Biochemist: A lone aspartate sits on a strand beside an otherwise largely helical site, rich in nonpolar and basic side chains. The target is an anti-sigma factor antagonist from Sphingobacteriaceae, and its partner is a 65-residue minibinder.

Target sequence: MILRTHLLNNALIADIQLKEANLANAEQFKSELMSLINKGNKYVIVNFEQVIYVDSSFLGALVSALKLAMNNGGDIAVVGLNNDIRSLFQLVRLDKVFRIYTNTQEALTGA

Starting binder: MTPAEEQEAREILLDLLIFLLGVFAGQYDPAVVKDDIYELSRRLKEAGLPEVADEFEVLIRPRLQ

How do they meet?

Structural biologist: Mainly through the binder's helix 1, with helix 3 reaching target Leu91 and Arg93. All the structures and binding outcomes we discuss are computed, and none is measured. Each variant is compared with the best design so far, the reference.

Biochemist: Take Arg10→Trp in helix 1. The arginine lies against target Met70 and Val97, forms a salt bridge with Asp75 and hydrogen bonds to the Val97 backbone. What happens?

Structural biologist: The variant is predicted to bind worse. Tryptophan keeps the nonpolar contacts but makes neither polar link, and binder Leu14 loses touch with target Met70. A large ring probably cannot make up for arginine's charge and hydrogen bonding, so the start remains the reference.

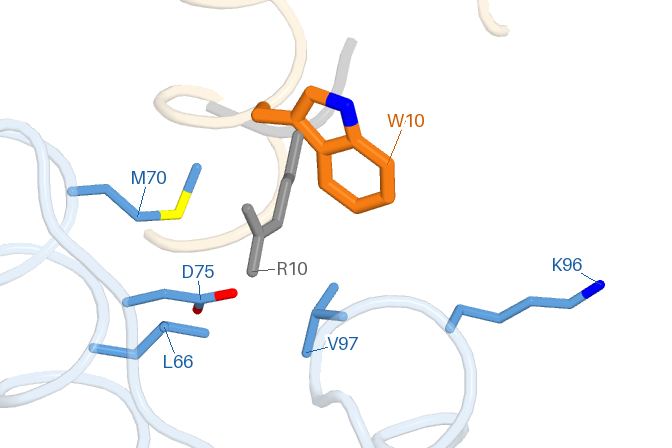
Arg10→Trp near target Met70, Asp75 and Val97, with the old side chain gray, the new one orange and target residues blue. Only one of the repeated predictions is pictured each time, with dashes for its possible hydrogen bonds; the discussion ignores those that don't recur across predictions.

Biochemist: What about Leu49→Trp? That leucine sits in a binder loop and has no consistent contact with the target.

Structural biologist: This variant is predicted to bind far more tightly and becomes the reference. Trp49 rests against target Lys96. Binder Leu13, Leu14 and Leu17 also gain contacts with target Lys96, Val63 and Val92, respectively, although binder Gln27 loses its hydrogen bond to target Ser57. The broad indole plausibly covers the lysine's hydrocarbon stem, which leucine does not reliably reach, and may help seat helix 1.

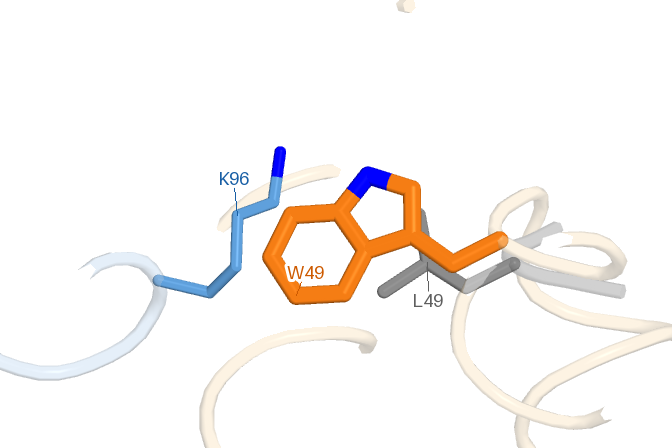
Leu49→Trp beside target Lys96.

Biochemist: Phe19 in helix 1 also lacks a regular partner on the target. How does Phe19→Leu fare?

Structural biologist: It is predicted to be tolerated, with no gain, so Phe19 stays. Leucine finds no partner either, and a contact between binder Leu21 and target Ser56 drops away. The aromatic ring appears dispensable for the interface.

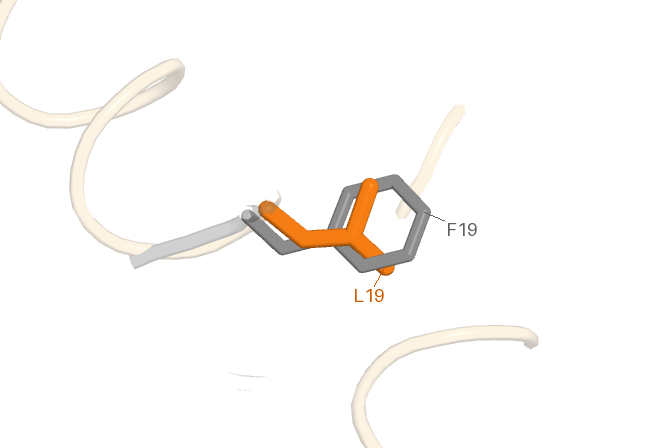
Phe19→Leu, with no target residue near enough to show.

Biochemist: Leu14→Val shortens a helix 1 side chain that touches target Val63, Leu66, Lys67, Met70 and Val97. What is the effect?

Structural biologist: The predicted effect is positive, and Val14 joins Trp49 in the reference. Valine retains Lys67, Met70 and Val97 while giving up Val63 and Leu66. A compact side chain may fit more comfortably here, but the contacts alone do not explain the gain.

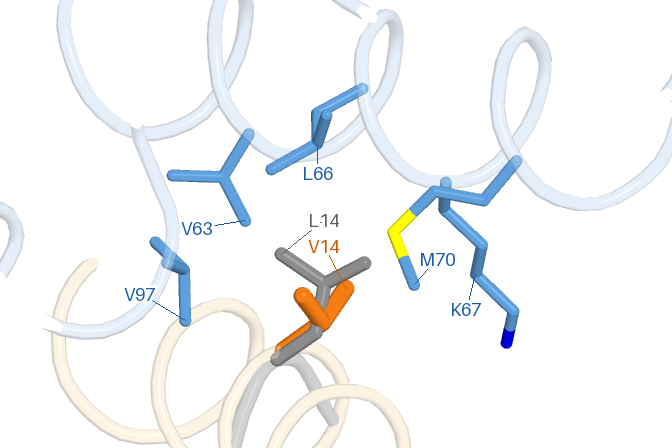
Leu14→Val among target Val63, Leu66, Lys67, Met70 and Val97.

Biochemist: Next door, binder Asp15 forms a salt bridge with target Lys67. What does Asp15→Glu do?

Structural biologist: Predicted binding is about the same, and Asp15 is retained. Glutamate preserves the salt bridge and also lies against the lysine. Its extra methylene apparently adds little to a charge pair that is already within reach.

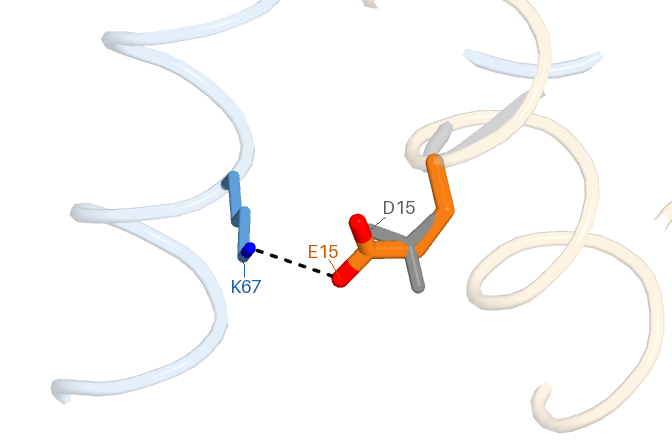
Asp15→Glu opposite target Lys67.

Biochemist: Further along helix 1, Leu21 covers target Ser56, Leu59 and Gly60. How about Leu21→Ser?

Structural biologist: That variant is a poorer predicted binder and is set aside. Serine makes no lasting target contact. Binder Leu17 loses target Val92 and Leu94, and binder Ala25 loses target Ser56, though binder Val14 picks up target Leu66. Glycine leaves room on a helix surface, and a small polar side chain probably cannot fill the space over Gly60 as leucine does.

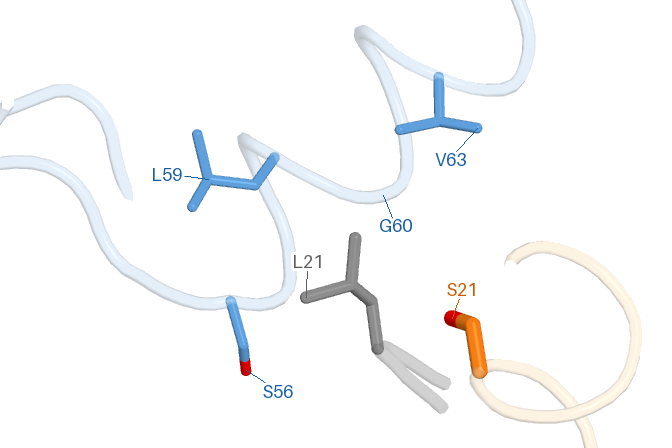
Leu21→Ser facing target Ser56, Leu59, Gly60 and Val63.

Biochemist: Arg10→Met replaces the binder arginine that touches target Met70 and Val97, bonds to the latter's backbone and pairs with Asp75. It also sits near the like charge of target Arg99. How does that balance out?

Structural biologist: The substitution is predicted to be damaging, so Arg10 stays. Methionine still meets Met70 and Val97, but both polar links vanish, and binder Leu17 loses target Val92. Any relief from charge repulsion seems too small to compensate.

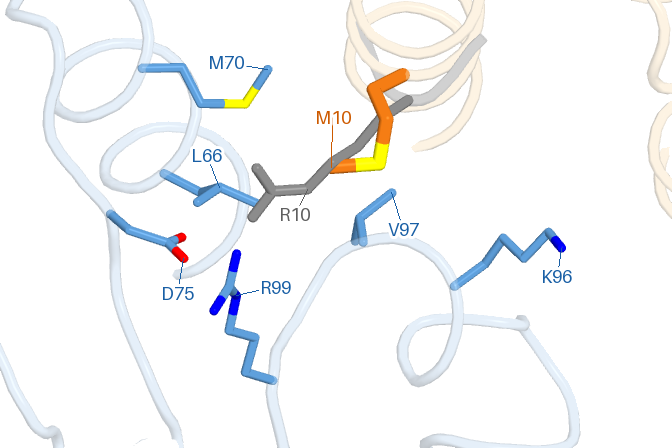
Arg10→Met with target Met70, Asp75, Val97 and Arg99.

Biochemist: In the reference, binder loop residue Gln27 only grazes target Ser57. What follows from Gln27→Ile?

Structural biologist: The predicted effect is neutral, and the reference stands. Isoleucine is just as marginal against Ser57, while binder Arg10 is no longer close to target Arg99. Position 27 seems too peripheral for this change in polarity to matter.

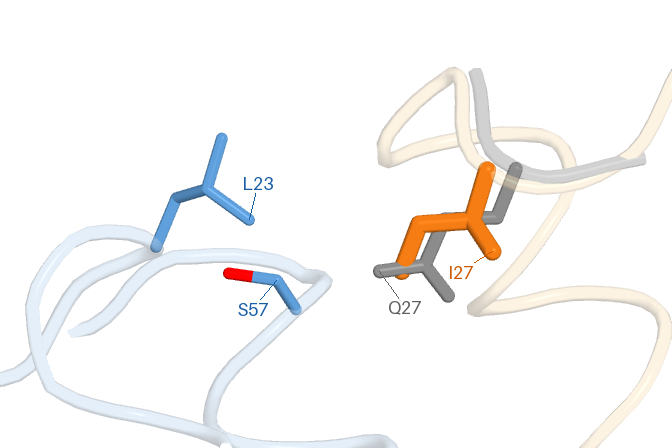
Gln27→Ile near target Leu23 and Ser57.

Biochemist: And Leu13→Val, where the helix 1 leucine contacts target Lys96 and Val97?

Structural biologist: It is predicted to bind about equally well and is not carried forward. Valine keeps only Val97, and contacts from binder Val52 to target Arg93 and from binder Phe56 to target Val92 disappear. A smaller nonpolar residue seems sufficient here, perhaps because Trp49 already covers Lys96.

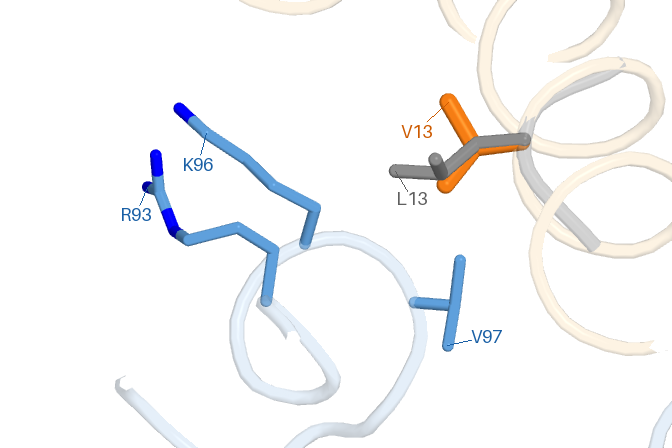
Leu13→Val alongside target Arg93, Lys96 and Val97.

Biochemist: Early in helix 1, Gln7 just brushes target Met70. What is predicted for Gln7→Val?

Structural biologist: Essentially no change in predicted binding, so Gln7 remains. Valine has no persistent target contact, which suggests that the glancing touch contributes little.

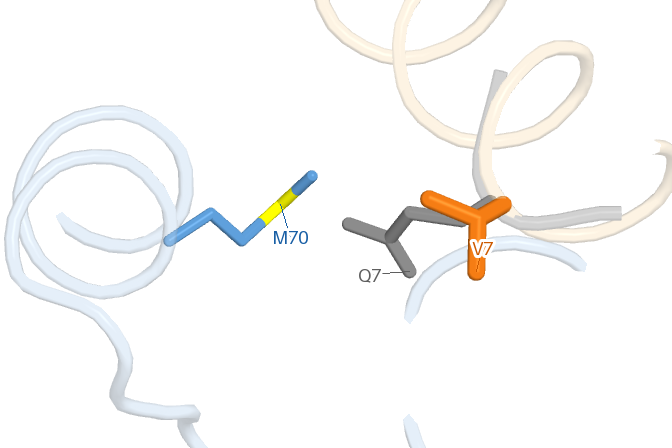
Gln7→Val near target Met70.

Biochemist: Over in helix 3, Phe56 leans on target Val92 and Arg93. How does Phe56→Leu compare?

Structural biologist: It is predicted to be advantageous, and the reference now carries Leu56 with Val14 and Trp49. Leucine keeps Val92 but releases Arg93. Binder Leu59 gains target Val92, while binder Leu17 loses target Leu94. Removing the rigid ring may let helix 3 settle more snugly around Val92.

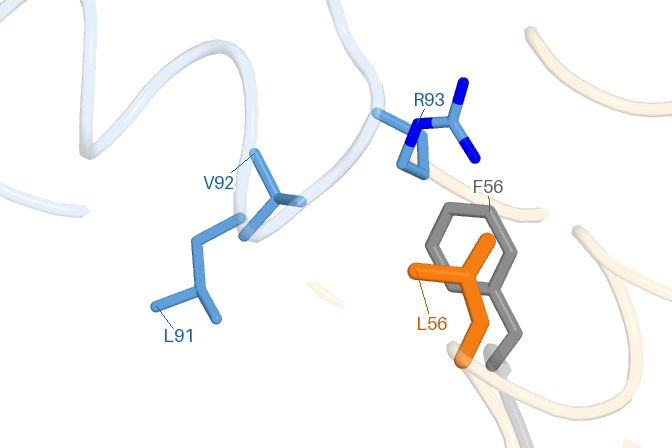
Phe56→Leu beside target Leu91, Val92 and Arg93.

Biochemist: With that reference, binder Asp15 still pairs with target Lys67. What does Asp15→Glu give in this setting?

Structural biologist: Again the predicted effect is neutral, and aspartate stays. Glutamate keeps the salt bridge and adds packing against Lys67, so the extra length seems unimportant in either background.

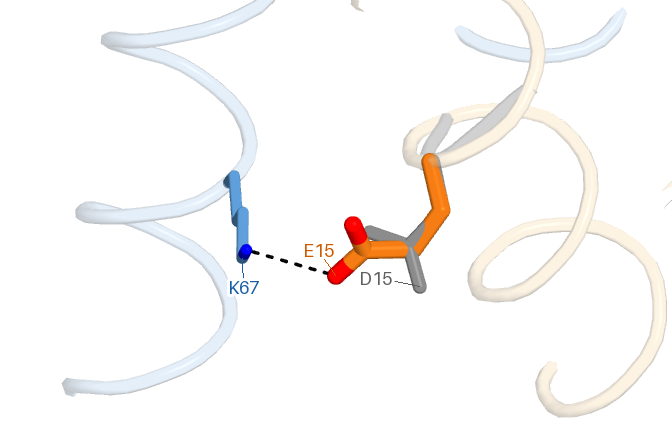
Asp15→Glu and its target neighbor Lys67.

Biochemist: Phe24→Tyr adds a hydroxyl to a helix 1 ring that scarcely reaches target Ser56. What comes of it?

Structural biologist: It is predicted to be tolerated, without displacing the reference. Tyrosine also only skims Ser56, and its hydroxyl appears to find no useful partner on the target.

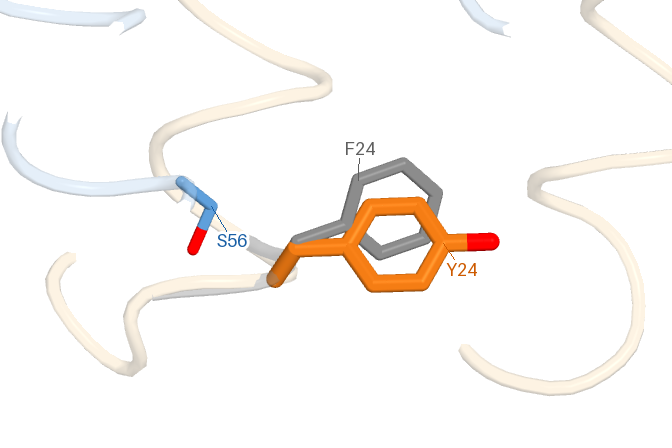
Phe24→Tyr near target Ser56.

Biochemist: Glu55 in helix 3 makes a salt bridge with target Arg93. What about Glu55→Leu?

Structural biologist: Predicted binding holds level, and Glu55 is kept. Leucine lies against Arg93, and binder Gln27 regains its hydrogen bond to target Ser57. Arginine offers a hydrocarbon stem as well as a charged tip, so nonpolar contact may substitute for the charge pair.

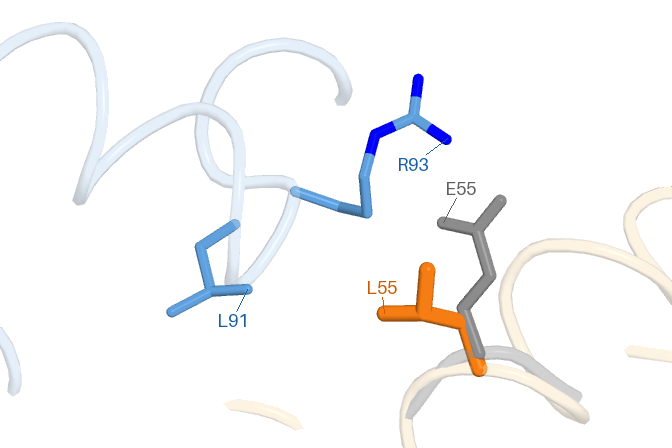
Glu55→Leu next to target Leu91 and Arg93.

Biochemist: Leu21→Glu puts a carboxylate where the binder's leucine meets target Ser56, Leu59 and Gly60. How does it fare?

Structural biologist: The variant is predicted to bind more weakly, so Leu21 stays. Glutamate touches only Gly60. Binder Val14 trades target Met70 for Leu66, while binder Leu17 and Ala25 lose target Val92 and Ser56, respectively. As with serine, a polar group seems a poor match for this uncharged patch, and partly burying a charge may add a cost.

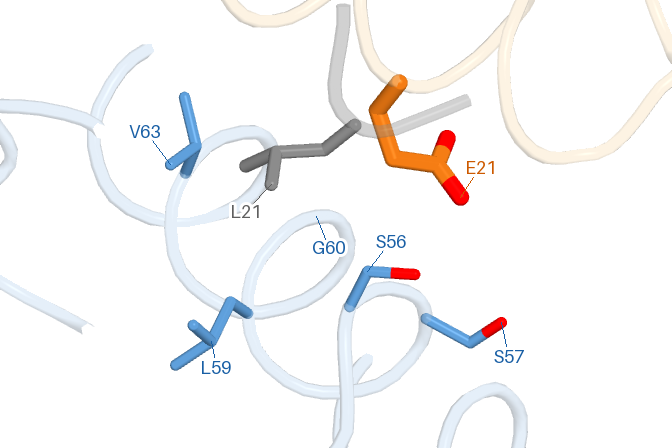
Leu21→Glu facing target Ser56, Ser57, Leu59, Gly60 and Val63.

Biochemist: Asp15→Trp exchanges the binder's salt bridge partner for target Lys67 with an aromatic residue. What is the result?

Structural biologist: It is predicted to bind much like the reference, which is unchanged. Tryptophan loses the salt bridge but rests against the lysine. Either that contact compensates, or the charge pair contributes little to begin with.

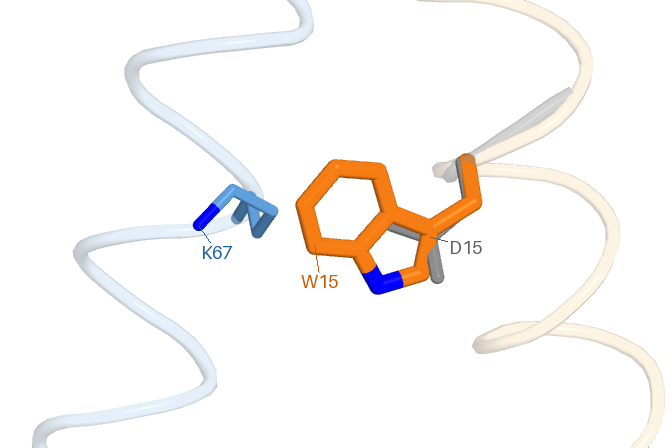
Asp15→Trp beside target Lys67.

Biochemist: Consider Arg10→Tyr. The binder's arginine still contacts target Met70 and Val97, with its salt bridge to Asp75 and hydrogen bond to the Val97 backbone. How does tyrosine do?

Structural biologist: The predicted effect is negative, and Arg10 remains. Tyrosine preserves the nonpolar contacts and even the backbone hydrogen bond, but not the salt bridge. Binder Glu11 also loses target Met70, and binder Leu17 loses target Val92. Tryptophan, methionine and tyrosine all lack the charge that pairs with Asp75, making that the likeliest shared cause.

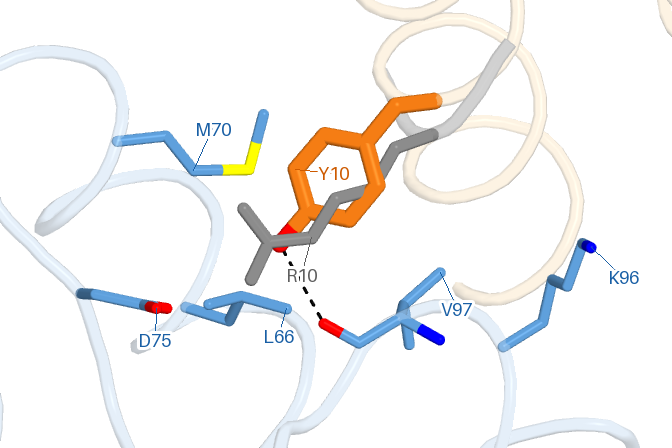
Arg10→Tyr among target Leu66, Met70, Asp75, Lys96 and Val97.

Biochemist: At the end of helix 1, Ala25 sits against target Ser56 and Ser57. What does Ala25→Gly do?

Structural biologist: It is predicted to be tolerated but brings no advantage, so alanine is retained. Glycine makes only faint contact with the serines, while binder Gln27 hydrogen bonds to Ser57. That bond may offset the missing methyl, or the methyl may matter little.

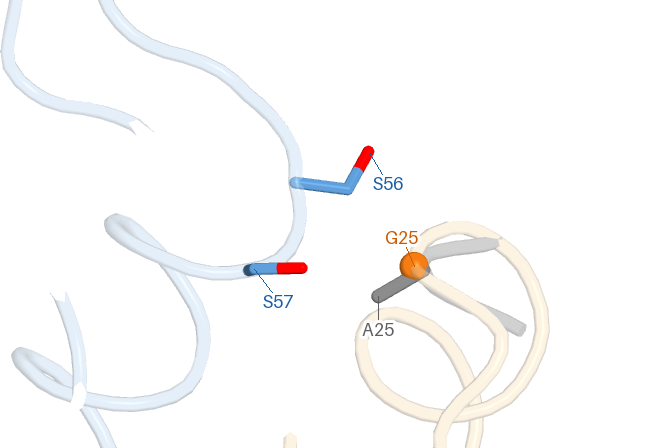
Ala25→Gly opposite target Ser56 and Ser57.

Biochemist: Which design comes out best overall?

Structural biologist: The one combining Leu14→Val, Leu49→Trp and Phe56→Leu. It is a far better predicted binder than the start, and its interface is modelled with confidence.

Its sequence is: MTPAEEQEAREILVDLLIFLLGVFAGQYDPAVVKDDIYELSRRLKEAGWPEVADELEVLIRPRLQ

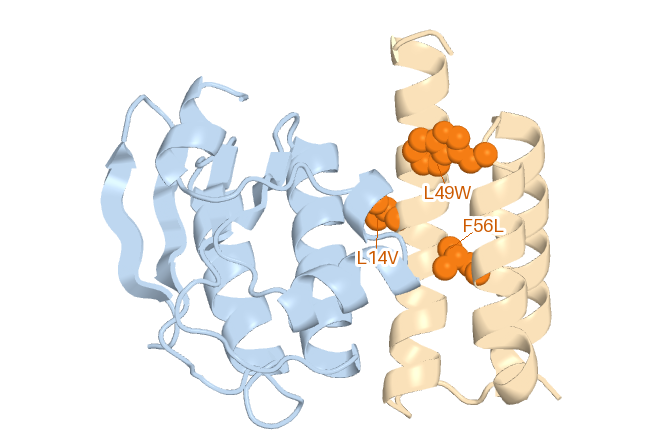
The whole final complex, with the target pale blue, the binder pale orange and side chains that differ from the start as orange spheres.

Biochemist: So what does this target want from a binder?

Structural biologist: The predictions favor a nonpolar face on helix 1, with arginine at position 10 to pair with target Asp75 and reach the Val97 backbone. They favor leucine at 21 over target Leu59 and Gly60, and tryptophan at loop position 49 against target Lys96, the substitution with the largest predicted gain. Smaller nonpolar residues are preferred at two places: valine over leucine at 14, against target Lys67, Met70 and Val97, and leucine over phenylalanine at 56, against target Val92. Binder Leu17, Ile18, Val52 and Leu59 extend the modelled nonpolar surface, though no variant tests them.

Binder positions 7, 13, 19, 24, 25 and 27 accept the substitutions tried, and the salt bridges from 15 and 55 can each give way to nonpolar contact. What the predictions suggest avoiding is an uncharged replacement at 10, even a large one, and a small polar or acidic side chain at 21.